The target is a DUF2007 domain-containing protein from Alphaproteobacteria: MIAIIKTNNPVTMSFARSVLQDSDIGFFMADVNASILEGSVGAILIRLMIIDEDEADARKALIAAGLEKELEPPSK

The starting binder is a nanobody: QVQLQESGGGLVQAGGSLRLSCAASGNVSSINIVGWYRQAPGKEREFVAGISRAGTFYADSVKGRFTISRDNAKNTVYLQMNSLKPEDTAVYYCAALDHPTSYDYWGQGTQVTVSS

Folding the sequences together gives this model.
């Protein structure tokens, strides 16, 4: 599992999730409750998690959708 | 700064149609993603539809009934809502993402009420 995006921005997160769903890429959100407790400004970011094997396909879809600046650095 | 203004909400009978508009003004040249969201009383805000250079994306609950489109000359994004159901009743918000800063902008919302 890797984090493809880390953000508390609701537009970024919801759009990224929609792109992954449209591409049939599975995902999981981590740190949601911890981020809520911190009030979220610069504290703990929500992580959009995917399996490592999907990284290339997920990055391609998210870049095409205009989310390239939101992506975490490539794992390799 | 970017300002977003929704319009087109109202009361409609089930099975009816409405078209929402989201007019963007200010420094809009860096806005890259525009989406529609909705929030019913007592519920969390949910994604409805979004548009980027790659195309359009929809929540499963609205696929086939709602269509998002844009008119770049007017800096306006539209949500055509057909076959409306009572469960579509919500405040609808337009939101936009500024590409360089990842800053999100939100409209004030427009009420859509679908009566049975």
């Amino acid at each position: 599992m890797i984090a493809i995006i880390k953000t508390n921005n609701p537009v970024t997160m919801s759009f990224a999730r929609s792109v992954l769903q449209d591409s049939d890429i599975g995902f999981f959100m981590a740190d949601v409750n911890a981020s809520i407790l911190e009030g979220s400004v610069g504290a703990i970011l929500i992580r959009l998690m995917i399996i490592d094997e999907d990284e290339a396909d997920a990055r391609k879809a998210l870049i095409a959708a205009g989310l390239e600046k939101e992506l975490e650095p490539p794992s390799k | 700064q970017v300002q977003l203004q929704e319009s087109g909400g109202g009361l409609v009978q089930a099975g009816g149609s409405l078209r929402l508009s989201c007019a963007a003004s200010g420094n809009v040249s860096s806005i890259n993603i525009v989406g529609w969201y909705r929030q019913a009383p007592g519920k969390e805000r949910e994604f409805v539809a979004g548009i980027s250079r790659a195309g359009t994306f929809y929540a499963d609950s609205v696929k086939g009934r709602f269509t998002i489109s844009r008119d770049n000359a007017k800096n306006t994004v539209y949500l055509q809502m057909n076959s409306l159901k009572p469960e579509d009743t919500a405040v609808y918000y337009c939101a936009a993402l500024d590409h360089p800063t990842s800053y999100d902008y939100w409209g004030q919302g427009t009420q859509v009420t679908v009566s049975s």

The site is mostly helical. One target stretch, from Thr7 to Asp22, presents hydrophobic Val11, Phe15 and Val19 among polar neighbors, and another runs from Ala64 to Glu70. Numbering is sequential along each chain, without an antibody scheme. All structures here are computed rather than measured, so every effect on binding is a prediction.

At the start, the binder's framework residues Tyr37, Phe47 and Trp106 lie along the first stretch. Its Ile33 in CDR1 and Phe57 in CDR2 both contact target Phe15, while CDR3 reaches target Asn9, Val11 and Glu68 to Glu70. Each variant is compared with the parent sequence, meaning the best design up to that point.

The first variant combines F57Y, P100S and Y103E, and predicted affinity rises. Tyr57 keeps the ring's contacts with target Phe15, Val19, Asp22 and Ala65 and adds Ser18, plausibly because a hydroxyl suits the polar rim of this patch. In CDR3, Ser100 gains a backbone hydrogen bond to target Lys69, while position 103 still only grazes target Asn9. The credit cannot be divided, and all three replacements carry forward.

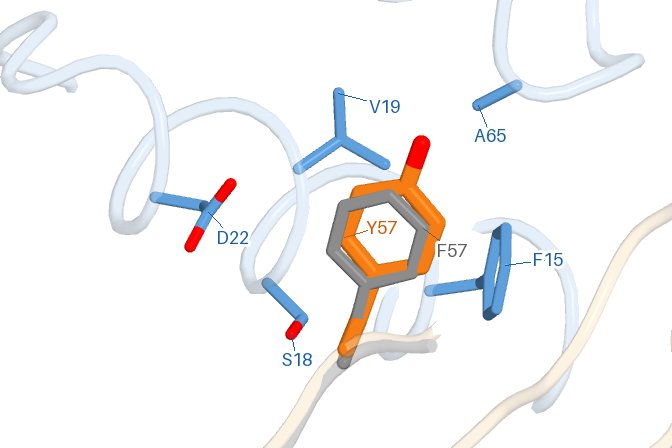
F57Y beside target Phe15, Ser18 and Asp22, with the old side chain gray, the new one orange and target residues blue. Throughout, dashed lines are the polar contacts of just the one model drawn; some don't hold up in repeat predictions, and the text doesn't count them.

With T56A and D104S, computed binding goes up. Position 56 has no persistent target contact either way. Ser104 stays against target Val11 but gives up packing with Asn9, and removing a charge beside the valine may be useful. Binder Ser52 gains packing with target Ala65, while binder Trp106 loses target Pro10. This becomes the parent sequence.

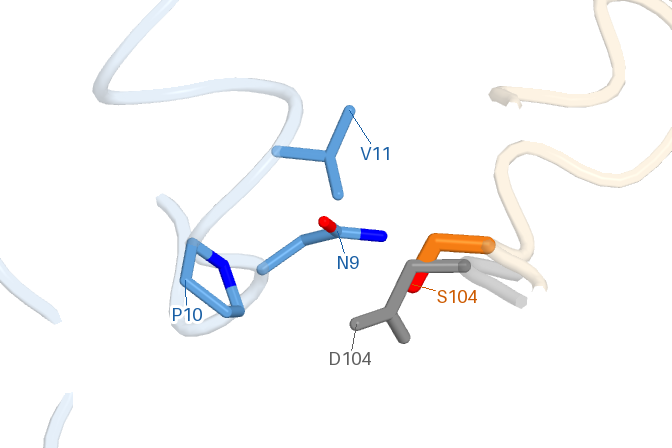
D104S near target Asn9, Pro10 and Val11.

G50V, Y57H and S102G together are predicted to destabilize the complex greatly. No reliable bound arrangement emerges, so only the old contacts offer clues. Valine adds bulk near target Phe15, histidine shrinks the ring covering that patch, and glycine removes the hydroxyl that bonds to target Glu70.

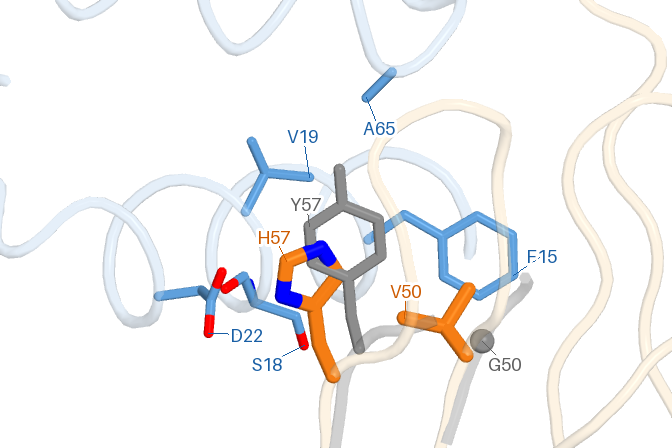
Y57H and G50V with target Phe15, Val19 and Asp22.

Pairing Y57D with S100W makes predicted affinity fall sharply. Of the tyrosine's packing partners, Asp57 keeps only target Phe15, and it puts a negative charge near target Asp22. Lost coverage and repulsion probably outweigh two gains: Trp100 rests against target Lys69, and binder Lys63 forms a salt bridge with target Asp22.

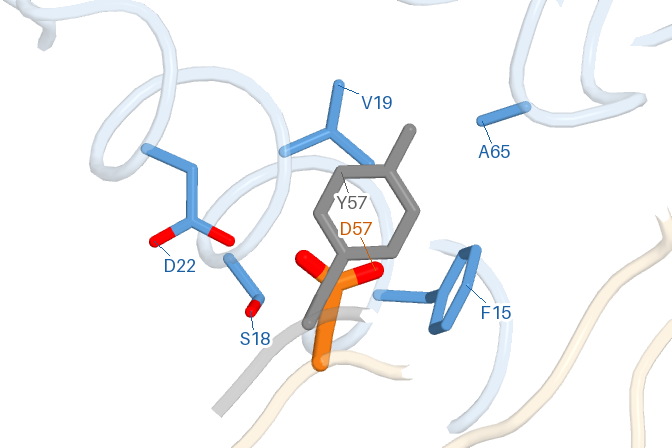
Y57D facing target Phe15, Ser18 and Asp22.

The variant with I33M, S52H and S102N is far inferior by the score, and its placement on the target is uncertain. In the parent sequence, Ile33 sits against target Phe15 and Leu67, Ser52 hydrogen-bonds to the backbone of target Ala65, and Ser102 bonds to target Asn9 and Glu70. Longer side chains may not fit these spots.

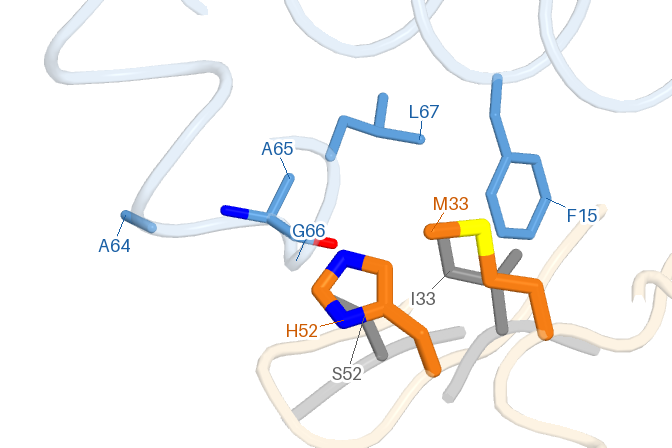
I33M and S52H near target Phe15, Ala65 and Leu67.

H99T, T101I and S104A leave computed binding about level. Thr99 trades the histidine's packing on target Glu68 for glancing contacts, position 101 stays off the target, and Ala104 meets target Val11 as serine does. Binder Leu97 gains packing with target Val11 and Thr12, while binder Ser52 loses it with target Ala65. These shifts may cancel, and the parent sequence stays.

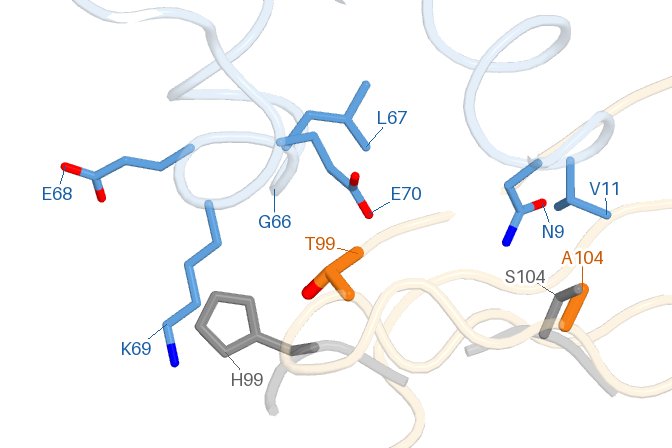
H99T and S104A with target Val11, Glu68 and Lys69.

Combining A54L with H99T is expected to hurt. Leu54 in CDR2 now presses on target Ala64, but packing is lost between position 99 and target Glu68, and between binder Ser52 and target Ala65. Both losses also occur in the preceding, neutral variant, which casts suspicion on the leucine without isolating it.

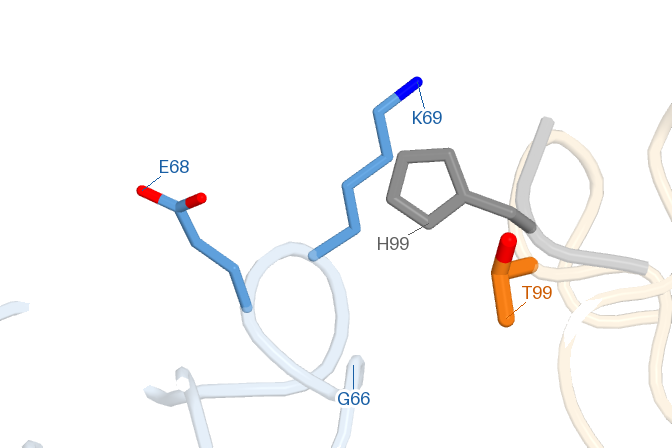
H99T beside target Gly66, Glu68 and Lys69.

With G50W and H99W, computed binding goes down steeply, and the model cannot place the binder convincingly. Gly50 lies at the edge of target Phe15 and His99 lies against target Glu68, so a large indole could crowd either location.

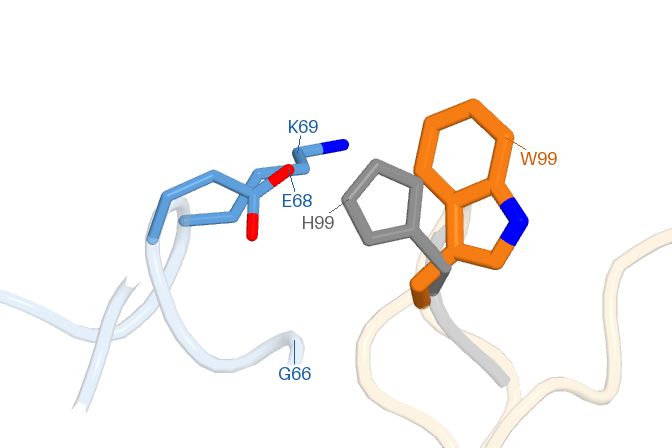
H99W laid onto the parent sequence's pose, near target Gly66, Glu68 and Lys69.

I33P, S100P and S104D are expected to hurt badly, leaving no trustworthy complex to inspect. Two replacements restore starting residues, near target Lys69 and Val11. The new one, Pro33, removes the isoleucine that contacts target Phe15 and Leu67 and may also distort the CDR1 backbone.

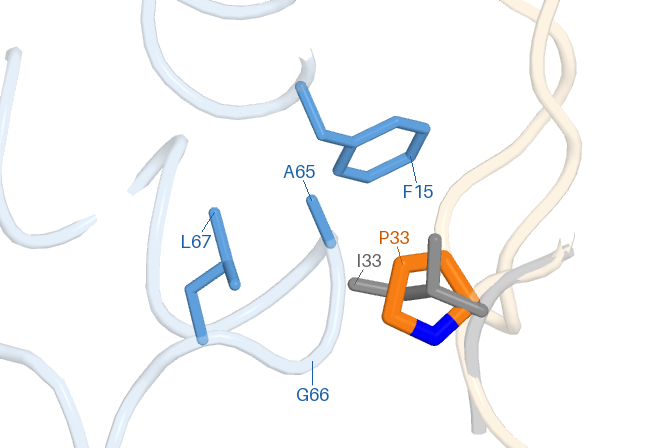
I33P overlaid on the parent sequence's pose, with target Phe15 and Leu67.

For L97I, H99Y and S104Y, predicted affinity falls a long way, and the binding geometry is unresolved. Ser104 already sits against target Val11, so tyrosine may be too large there. The changes at 97, near target Thr12, and at 99, against target Glu68, could also contribute.

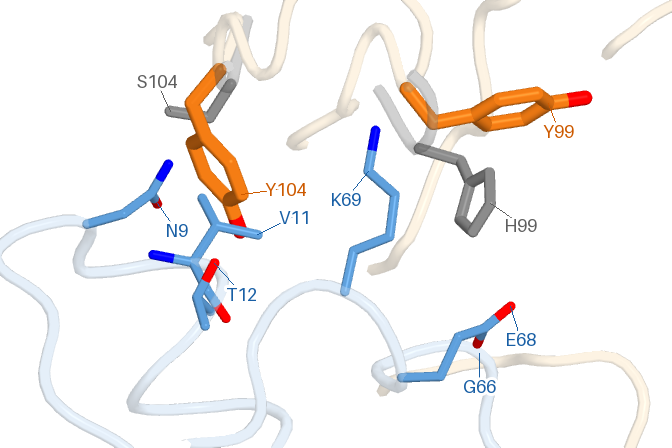
H99Y and S104Y superimposed on the parent sequence's pose, with target Val11 and Glu68.

Y57G with H99Q is much inferior by the score. Glycine gives up the ring's packing on target Phe15 and Val19 and only brushes Ser18 and Asp22. Gln99 loses target Glu68, although binder Leu97 gains target Thr12. The missing ring is the likelier cause, since the neutral variant also lacks the Glu68 contact.

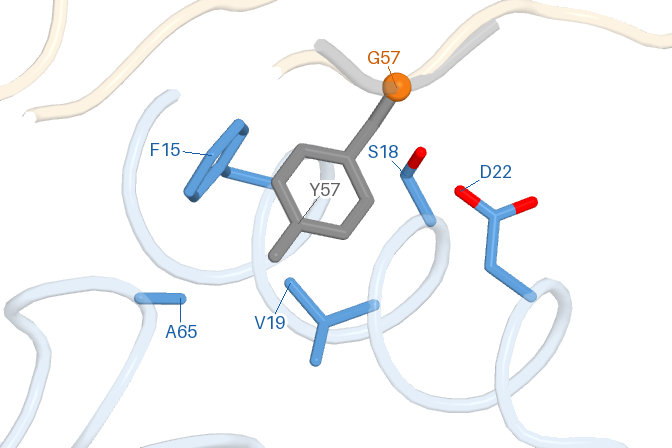
Y57G over target Phe15, Ser18, Val19 and Asp22.

L97I, S100A and E103L send computed binding down. Yet Ile97 settles against target Val11 and Thr12, binder Ala95 gains contact with that valine, and binder Tyr37 hydrogen-bonds to its backbone. Positions 100 and 103 remain marginal. The contacts do not explain this result.

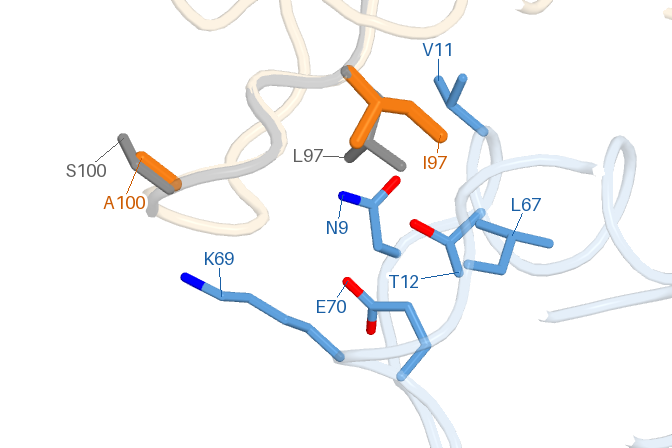
L97I and S100A with target Val11, Thr12 and Lys69.

N32S, L97Y and S104H are predicted to destabilize the complex severely, with no dependable pose. Binder Asn32 only skims target Gly66, but Leu97 and Ser104 both border target Val11, where two new rings may compete for room.

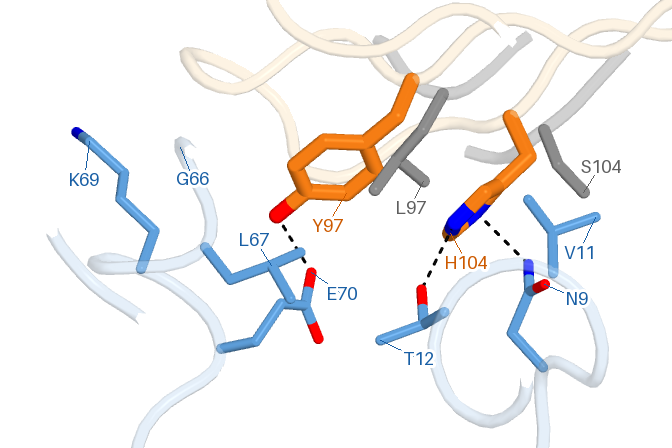
L97Y and S104H around target Asn9, Val11 and Thr12.

With V28I, A54L and S102D, predicted affinity falls. Position 28 stays clear of the target, and Leu54 contacts target Ala64 and Ala65. Asp102 keeps the backbone bond to target Asn9 and bonds to Thr12, but now faces target Glu70 as a like charge. Binder Ser52 and His99 lose packing with target Ala65 and Glu68, respectively. Leu54 is again suspect, though repulsion could contribute.

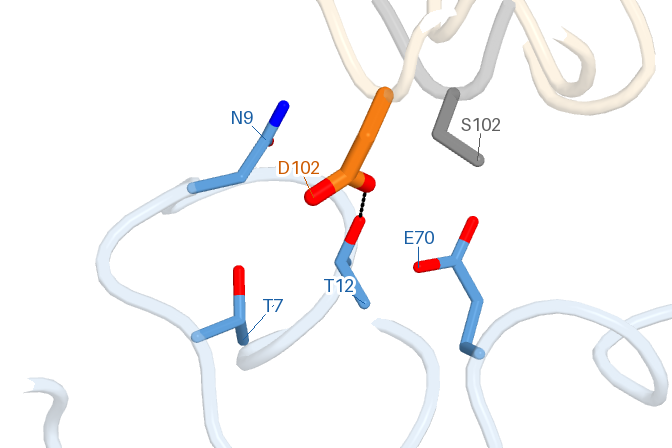
S102D among target Thr7, Asn9, Thr12 and Glu70.

The combination of Y57L, H99W and S102E is expected to hurt greatly, and no clear binding mode is found. Leucine removes the aromatic ring over target Phe15 and Val19, tryptophan adds bulk beside target Glu68, and glutamate replaces a hydrogen-bond partner of target Glu70 with a long acidic chain. Any of these could matter.

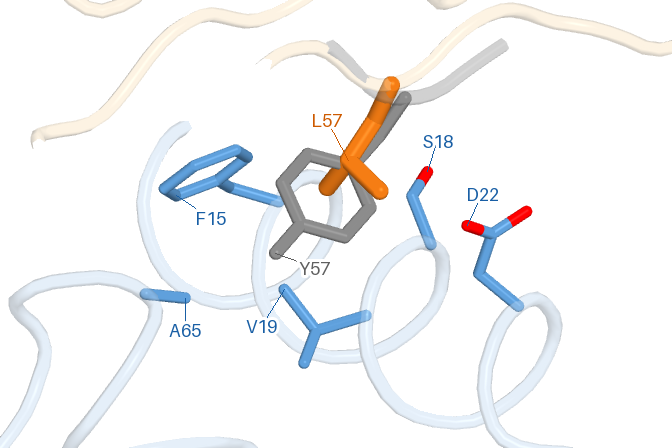
Y57L beside target Phe15, Val19 and Asp22.

G50D, S52V and L97N make computed binding go far down, without a credible pose. Asp50 would bring charge near target Phe15, Val52 lacks a hydroxyl for the backbone of target Ala65, and Asn97 is polar beside target Val11. Each looks like a chemical mismatch.

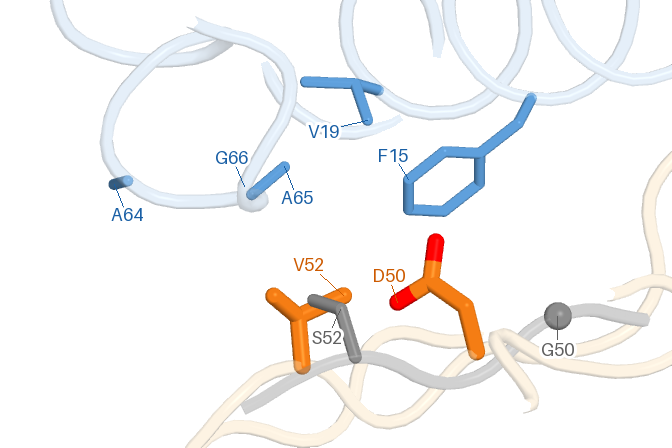
S52V and G50D near target Phe15 and Ala65.

A variant carrying S52R, L97Y and S100E is far inferior by the score, and its contacts cannot be assigned reliably. Arginine may overfill the serine's place between target Phe15 and Ala65, and tyrosine may crowd target Val11. Any attraction between Glu100 and target Lys69 appears insufficient to compensate.

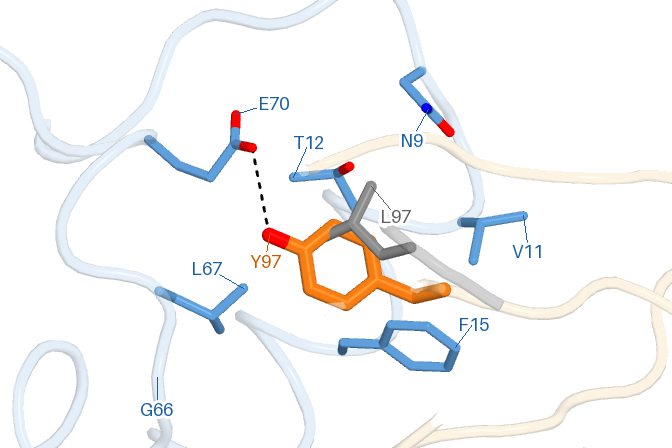
L97Y with target Val11, Thr12, Phe15 and Leu67.

I51R, H99T and S102D are predicted to stabilize the complex. Asp102 hydrogen-bonds to target Thr7 and Thr12, keeps its backbone bond to Asn9 and packs against Asn9 and Glu70, a network that may offset the nearby like charge. Thr99 contacts target Glu70, binder Ser100 bonds to target Lys69, and binder Leu97 closes onto target Val11 and Thr12. Arg51 hardly reaches target Phe15, and binder Ser52 loses packing while keeping its hydrogen bond.

H99T and S102D each appear earlier without a gain, so the benefit may depend on their pairing, on Arg51 or on the absence of their earlier companions. All three replacements enter the parent sequence.

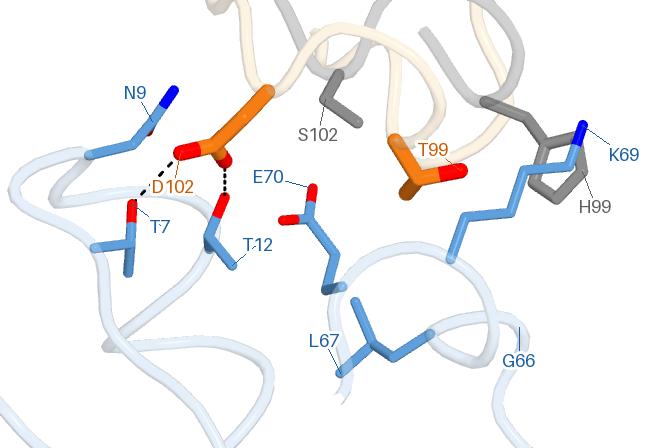
S102D and H99T with target Thr7, Asn9, Thr12 and Glu70.

With L97T and T99N, predicted affinity falls steeply. The binder shifts, Thr97 keeps only faint contact with target Val11 and Thr12, and Asn99 loses target Glu70. Binder Ser100 loses its bond to target Lys69, and binder Asp102 loses its bond to target Thr12 and its packing on Asn9. This suggests that the CDR3 contacts depend on one another.

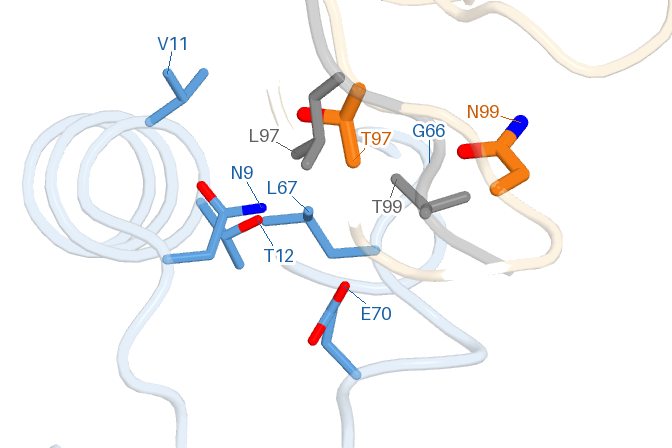
L97T and T99N near target Val11, Thr12 and Glu70.

The best design overall carries I51R, T56A, F57Y, H99T, P100S, S102D, Y103E and D104S. It is far superior to the start by the score, and its interface is predicted with confidence.

Its sequence is: QVQLQESGGGLVQAGGSLRLSCAASGNVSSINIVGWYRQAPGKEREFVAGRSRAGAYYADSVKGRFTISRDNAKNTVYLQMNSLKPEDTAVYYCAALDTSTDESYWGQGTQVTVSS

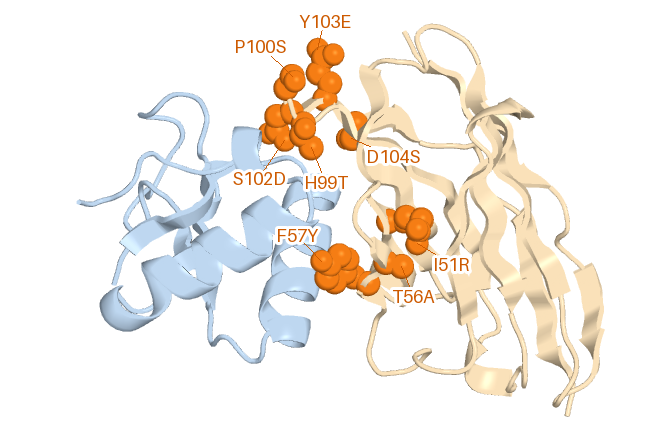
The whole final complex, with the target pale blue, the binder pale orange and side chains that differ from the start as orange spheres.

The predictions favor a binder that covers the target's Phe15 patch with a large aromatic side chain such as Tyr57 and an aliphatic Ile33, while a small Ser52 bonds to the backbone of target Ala65. Framework Tyr37, Phe47 and Trp106, which are never varied, cover target Val11, Ser14 and Ser18. In CDR3, they favor hydrophobic Leu97 and a small, uncharged residue at 104 against target Val11. Short polar side chains at 99, 100 and 102 complete the interface by engaging target Thr7, Asn9, Thr12, Lys69 and Glu70.

The predictions disfavor losing the ring at binder position 57 or putting an acid there near target Asp22. They also disfavor larger residues at binder positions 50, 52 and 54, replacing Ile33 or Leu97, and bulky aromatics at 99 or 104. Because every variant changes several residues, these are patterns across combinations, and the effect of any single replacement remains an inference.